# Design review: a minibinder for an MmcQ/YjbR protein

The target is the MmcQ/YjbR family DNA-binding protein from Dubosiella newyorkensis.

Target sequence: MVLDYIKAKYDVEPEFLWEKFPDYCIFRHRNNEKWFGLLMEILASKLKIQSKEPIQVIDLHIPKEGADDLLQEKGIYPGWHMNKKTWISLVLDGTLTDETIQKLIEESYQATLS

Starting binder: MLTEAEVRRFLRRVARKMGFSDEEAEEVIEEVFDMFGIEYLMIYVEESLAIAIAFMALKAGKNPKDYEDEVNQ

Backbone model:
Amino acid sequence: MVLDYIKAKYDVEPEFLWEKFPDYCIFRHRNNEKWFGLLMEILASKLKIQSKEPIQVIDLHIPKEGADDLLQEKGIYPGWHMNKKTWISLVLDGTLTDETIQKLIEESYQATLS
Amino acid sequence: MLTEAEVRRFLRRVARKMGFSDEEAEEVIEEVFDMFGIEYLMIYVEESLAIAIAFMALKAGKNPKDYEDEVNQ
Repeated sequence: MVLDYIKAKYDVEPEFLWEKFPDYCIFRHRNNEKWFGLLMEILASKLKIQSKEPIQVIDLHIPKEGADDLLQEKGIYPGWHMNKKTWISLVLDGTLTDETIQKLIEESYQATLS
Repeated sequence: MLTEAEVRRFLRRVARKMGFSDEEAEEVIEEVFDMFGIEYLMIYVEESLAIAIAFMALKAGKNPKDYEDEVNQ
């Protein structure tokens, strides 16, 4: 769903950069090459979720001021492997609506245009 | 777990293999610390460094997969 949305809306293909992590991919702008998304499969326990099952997580860029409010929402966490002041992690397990995920992808895309 | 100095030394070595000058290497390392969490680079050495190496390789115009094994060195 995330891959299809990003391709349909922004004409951006996922880039798979690692043999060791074949399911990890990034999304970056064609013009300035800035990353606006990092899609991973991680153990839910890595985000302090009470589960040992793997989950899909997308890291997204956010404005510095916006993180505190977003981190109050279930399914949104400090950016995994990223600067926690400017990145968040979204769990893609159904906790967040597609509308919320798509809105935050759009915000990350717009924040990294320049 | 690595110290910040050990992370910096590792990233400098890899950046030079990618063809960055000494000044360019320092600039890209600061971009790495700005974009990625230093604590992840120090604690989650294999995965966090693999992501940072891929970022650096793309900045250098290189294929990230050619540098993926640097994490084990």

All structures and binding outcomes here are computational predictions, and none comes from an assay.

## The central aromatic surface and its rim

The first design carries F36N and E47N, and its predicted interaction with the target suffers greatly. Binder Asn36 trades packing against target Trp35 and Met82 for hydrogen bonds to the target backbone, while Asn47 still bonds to target Tyr24 but no longer packs there. Lost nonpolar coverage is a plausible cause. The starting binder remains the incumbent, the best design so far and the base for the next.

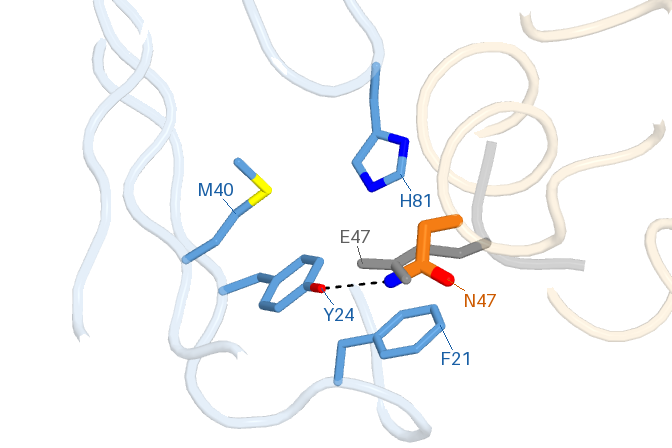
E47N beside target Phe21, Tyr24 and His81, with the old side chain gray, the new one orange and target residues blue. The close-ups each come from a single predicted structure, whose polar contacts are dashed; the text counts only contacts that most of the models share.

From what the model says, M35F with E47R likely diminishes binding sharply. Both binder positions keep their partners, so the contacts explain little. A rigid ring may fit among target Trp35, Met82 and Trp87 less well than flexible methionine, but the charge reversal could also be responsible.

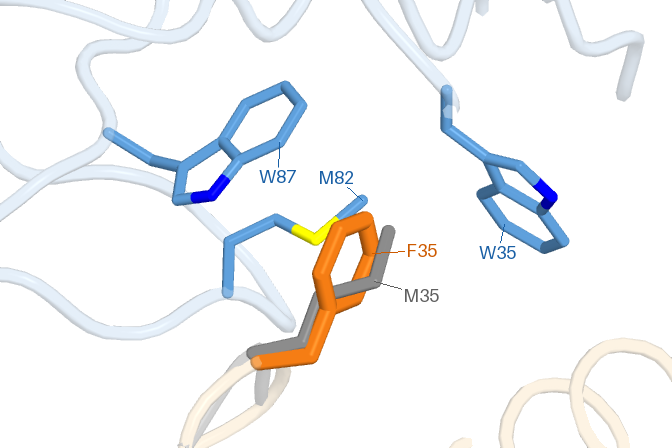
M35F among target Trp35, Met82 and Trp87.

Our calculations indicate that E39G with P64L strongly disfavors complex formation. Binder Leu64 lies against target Leu17, as proline does. Gly39 gives up a salt bridge to target Lys84 and may also loosen the binder's third helix.

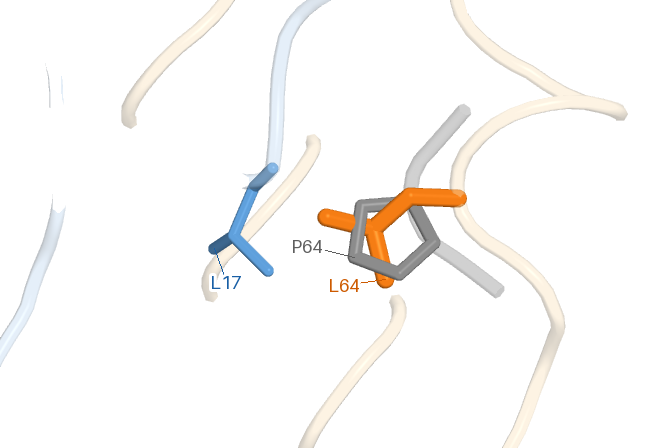
P64L next to target Leu17.

With Y44L and A54G applied, binding is presumably maintained. Binder Leu44 still rests on target Trp80 and His81, suggesting that a ring is dispensable there. Gly54 withdraws from close packing with target Leu17 and Trp18, at no evident net cost. The incumbent stays.

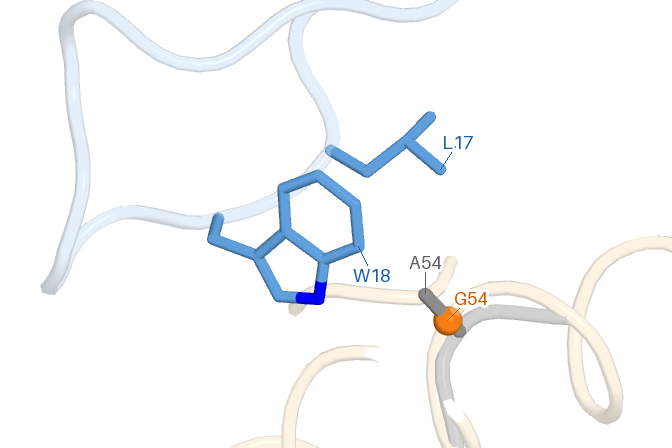
A54G beside target Leu17 and Trp18.

The predicted interaction suffers badly in the design with F36R and G37Q. In this binder loop, Arg36 leaves target Trp35 and Met82 for His81, and Gln37 reaches target Lys84. These new contacts probably cannot make up for a phenyl ring on a nonpolar patch.

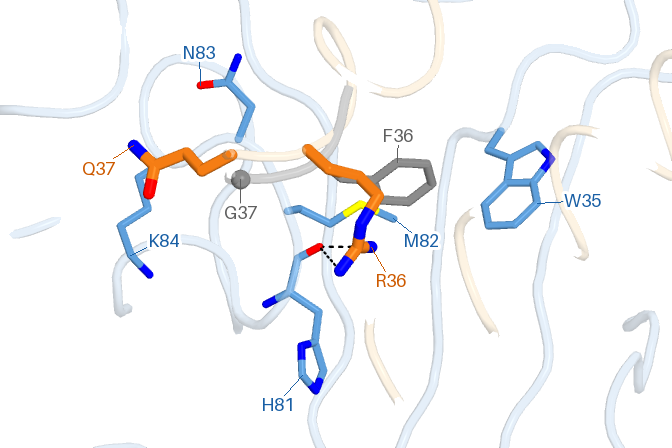
F36R and G37Q with target Trp35, His81, Met82 and Lys84.

According to the model, E47S with S48K likely weakens binding. In the binder's fourth helix, the short Ser47 hydrogen-bonds to target His81 instead of Tyr24, and Lys48 merely packs against the histidine that serine bonds to. Glutamate's longer reach may matter, though its role is not isolated.

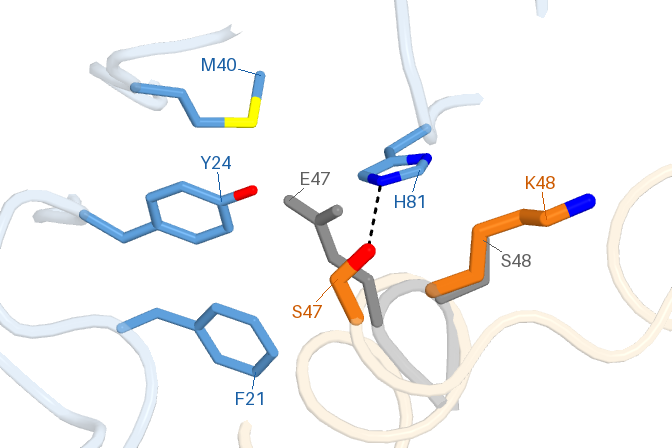
E47S and S48K near target Phe21, Tyr24 and His81.

## The flanking target loops at Leu17 and His81

Our calculations indicate that F55R with K65L heavily disfavors the complex. In the incumbent, Phe55 sits against target Trp35, and Lys65 against target Leu17 and Glu19. The variant cannot be placed reliably, so its contacts are unknown, and a penalty for charge on the nonpolar face is only a guess.

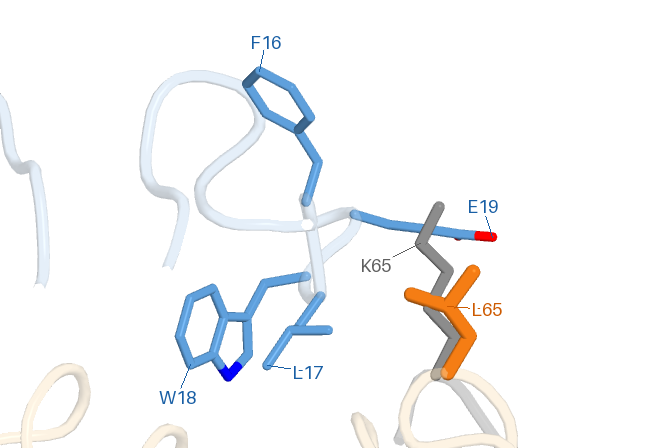
K65L, with the variant overlaid on the incumbent's pose, near target Leu17, Trp18 and Glu19.

With G37Y and S48P applied, binding is presumably reduced. Binder Tyr37 adds a backbone hydrogen bond to target His81 and packs along His81, Met82 and Lys84. Pro48, however, loses serine's bond to that histidine and may distort the fourth helix enough to outweigh those gains.

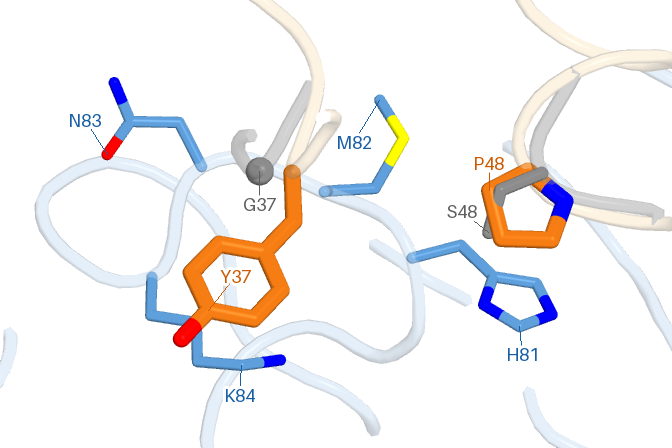
G37Y and S48P beside target His81, Met82 and Lys84.

The modelled interaction between the target and the design with K65Y and E68Y suffers. Both tyrosines, in the binder's fifth helix, contact target Leu17 and Trp18. Tyr68 forms new hydrogen bonds but abandons those of glutamate to the backbone of target Glu19 and Lys20, which may suit a carboxylate better.

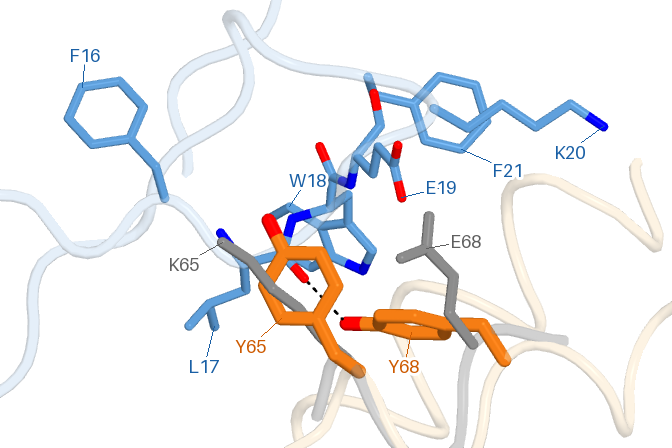
K65Y and E68Y along target Leu17, Trp18, Glu19 and Lys20.

From what the model says, F36S with E39R likely diminishes binding a great deal. Binder Ser36 is too small to cover target Trp35 and Met82, and Arg39 forfeits the salt bridge to target Lys84. Binder Tyr40 also loses its packing on target Trp80 and His81. Any of these losses could contribute.

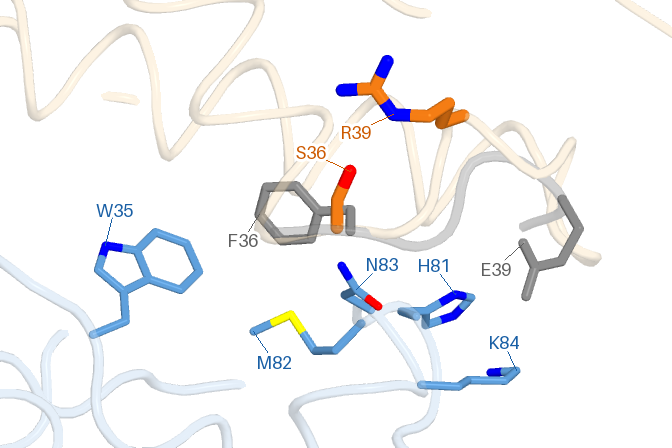
F36S and E39R with target Trp35, Met82 and Lys84.

Our calculations indicate that D22K with Y40S favors complex formation. Binder position 22 has no stable target contact before or after. Ser40 gives up tyrosine's contacts with target Gly79 and Trp80, stays against His81 and hydrogen-bonds to Lys84. A small polar residue may suit this target loop better, although an indirect effect of Lys22 is possible. This design becomes the incumbent.

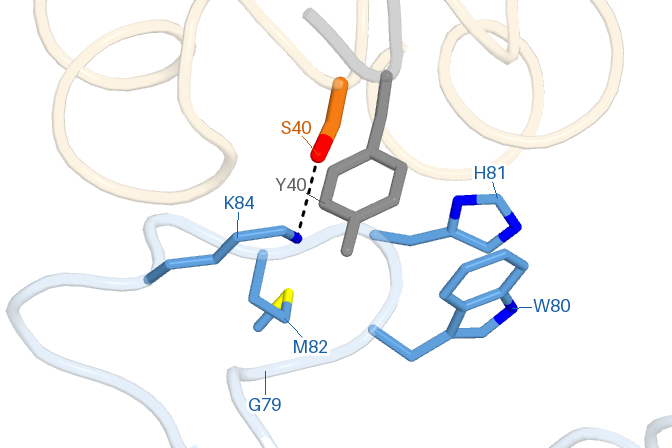
Y40S beside target Gly79, Trp80, His81 and Lys84.

## The binder loop facing target His81 to Lys84

With D34R and F36Y applied, binding is expected to fall steeply. Binder Arg34 preserves the backbone hydrogen bond to target Asn83. Tyr36 keeps target Met82 but loses Trp35, and binder Ser40 releases target Lys84. Even an added hydroxyl may be unwelcome at position 36, though the charge reversal could share the blame.

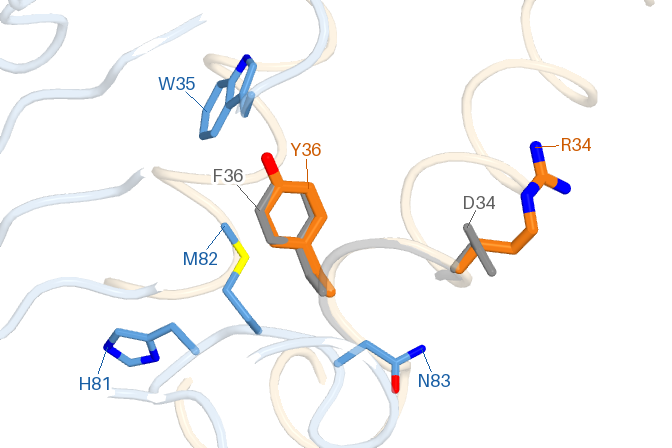
D34R and F36Y near target Trp35, Met82 and Asn83.

The computed interaction suffers severely with G37P and F55L. Binder Pro37 gains packing on target Met82 and Asn83, and Leu55 still meets target Trp35. However, hydrogen bonds from binder Phe36 and Ser40 to target Asn83 and Lys84 disappear, perhaps because proline constrains the loop.

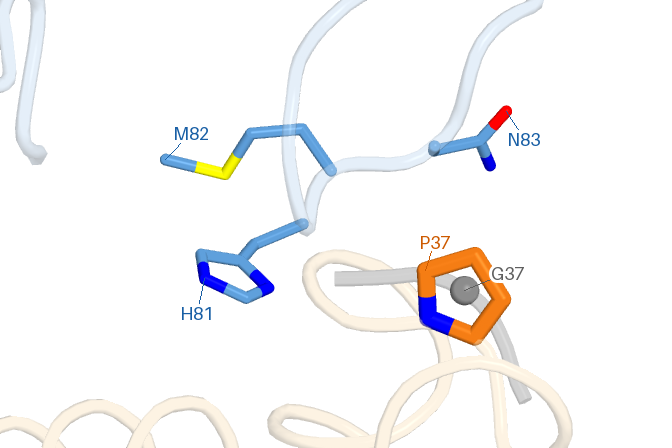
G37P next to target His81, Met82 and Asn83.

The model suggests that G37D with S48A enhances binding. Where glycine only grazes the target, binder Asp37 forms a salt bridge with target Lys84, a backbone hydrogen bond with His81 and packing contacts with His81 and Met82. Ala48 exchanges a hydrogen bond to target His81 for packing, while binder Ser40 now bonds to that histidine. The charge pair is a plausible source of the gain, and both replacements join the incumbent.

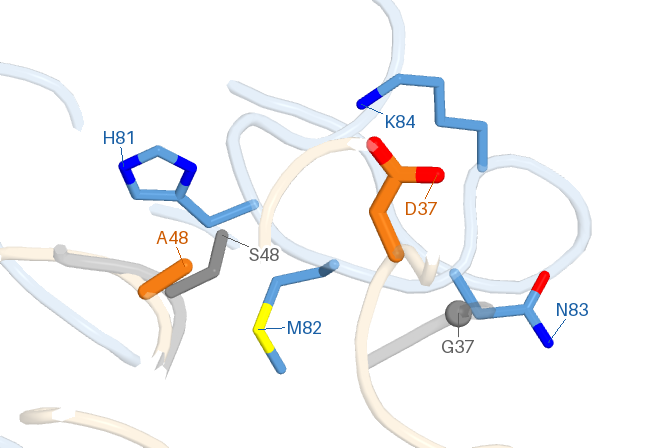
G37D and S48A with target His81, Met82 and Lys84.

Our calculations indicate that D37S with A48K strongly disfavors the complex. Binder Ser37 retains the backbone bond to target His81 but loses the bridge to Lys84. Lys48 bonds to the same histidine, while binder Ser40 loses contact with it. Both the missing charge pair and crowding by lysine may count.

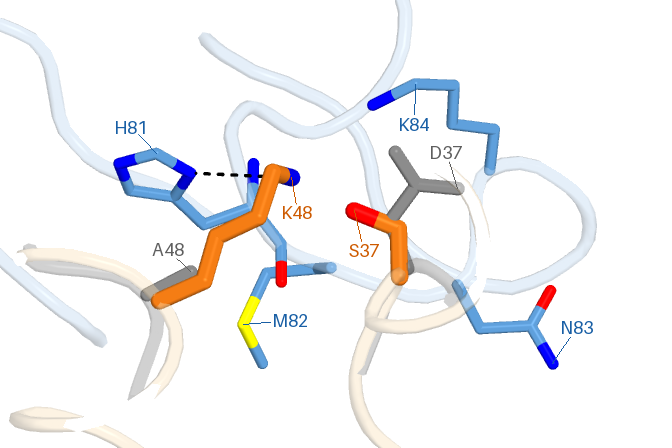
D37S and A48K with target His81, Met82 and Lys84.

## The target's Lys20 edge and Trp35 surface

With Y44R and E46R applied, predicted binding stays about level. Binder Arg44 leaves target Trp80 and His81, and position 46, which only brushes target Phe21 in the incumbent, brings a positive charge near target Lys20. The contacts do not explain why this is tolerated. Neither replacement is kept.

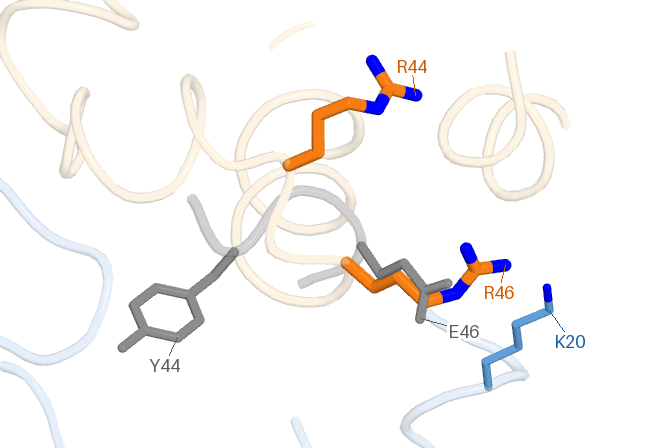
Y44R and E46R with target Lys20, the old binder overlaid on the new pose.

The predicted interaction is essentially unaffected by L58F and E68Q. Binder Phe58 extends beyond target Arg28 and Trp35 to Leu17 and Ile26. Gln68 keeps the bond to the backbone of target Glu19 but drops the one to Lys20. Gain and loss may cancel, or both may be minor, and the incumbent stands.

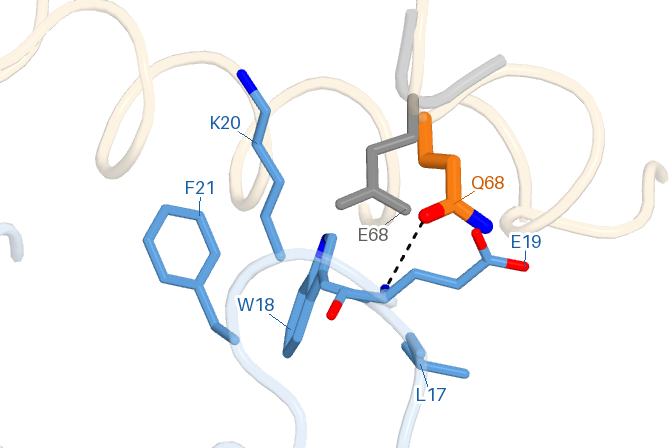
E68Q beside target Trp18, Glu19 and Lys20.

From what the model says, M35F with E46K likely diminishes binding greatly. Binder Phe35 keeps methionine's partners and Lys46 finds no steady partner, so the contacts offer no clear cause. Since both designs containing M35F fare poorly, and a positive charge at 46 is tolerated in another, suspicion falls on the ring's fit.

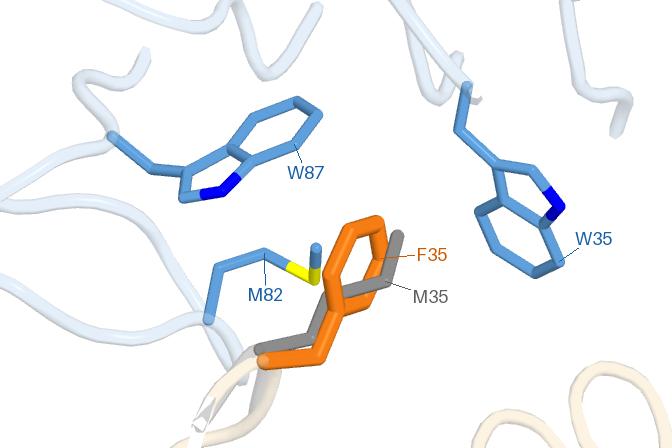
M35F against target Trp35, Met82 and Trp87.

## The whole interface

The best design overall carries D22K, G37D, Y40S and S48A. It is predicted to bind better than the starting binder, with a confidently modelled interface.

Final binder: MLTEAEVRRFLRRVARKMGFSKEEAEEVIEEVFDMFDIESLMIYVEEALAIAIAFMALKAGKNPKDYEDEVNQ

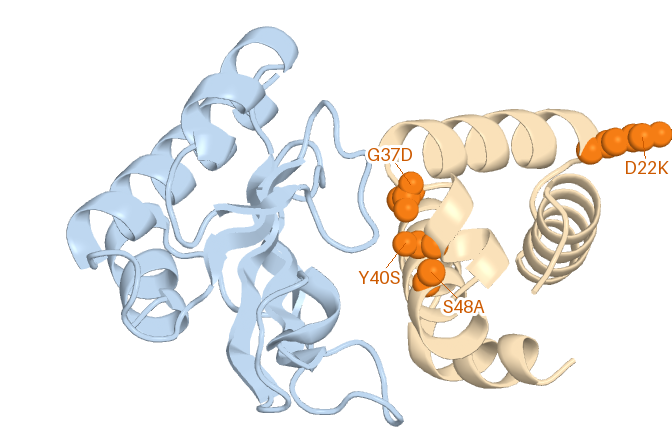
The final complex, with the target pale blue, the binder pale orange and side chains that differ from the start as orange spheres.

The predictions favor nonpolar coverage of target Trp35 and its neighbors, supplied by binder Met35, Phe36, Ile51, Phe55 and Leu58. Along target His81 to Lys84, they favor aspartate at binder position 37 and small side chains at 40 and 48. The best design also keeps Glu47 bonded to target Tyr24, and Glu68 to the backbone of target Glu19 and Lys20. Binder positions 44 and 46 appear more permissive.

The predictions argue against a ring at binder position 35, polar replacements at 36, proline at 37 or 48, and lysine at 48. Because every design changes a pair of residues, each single-position preference remains an inference.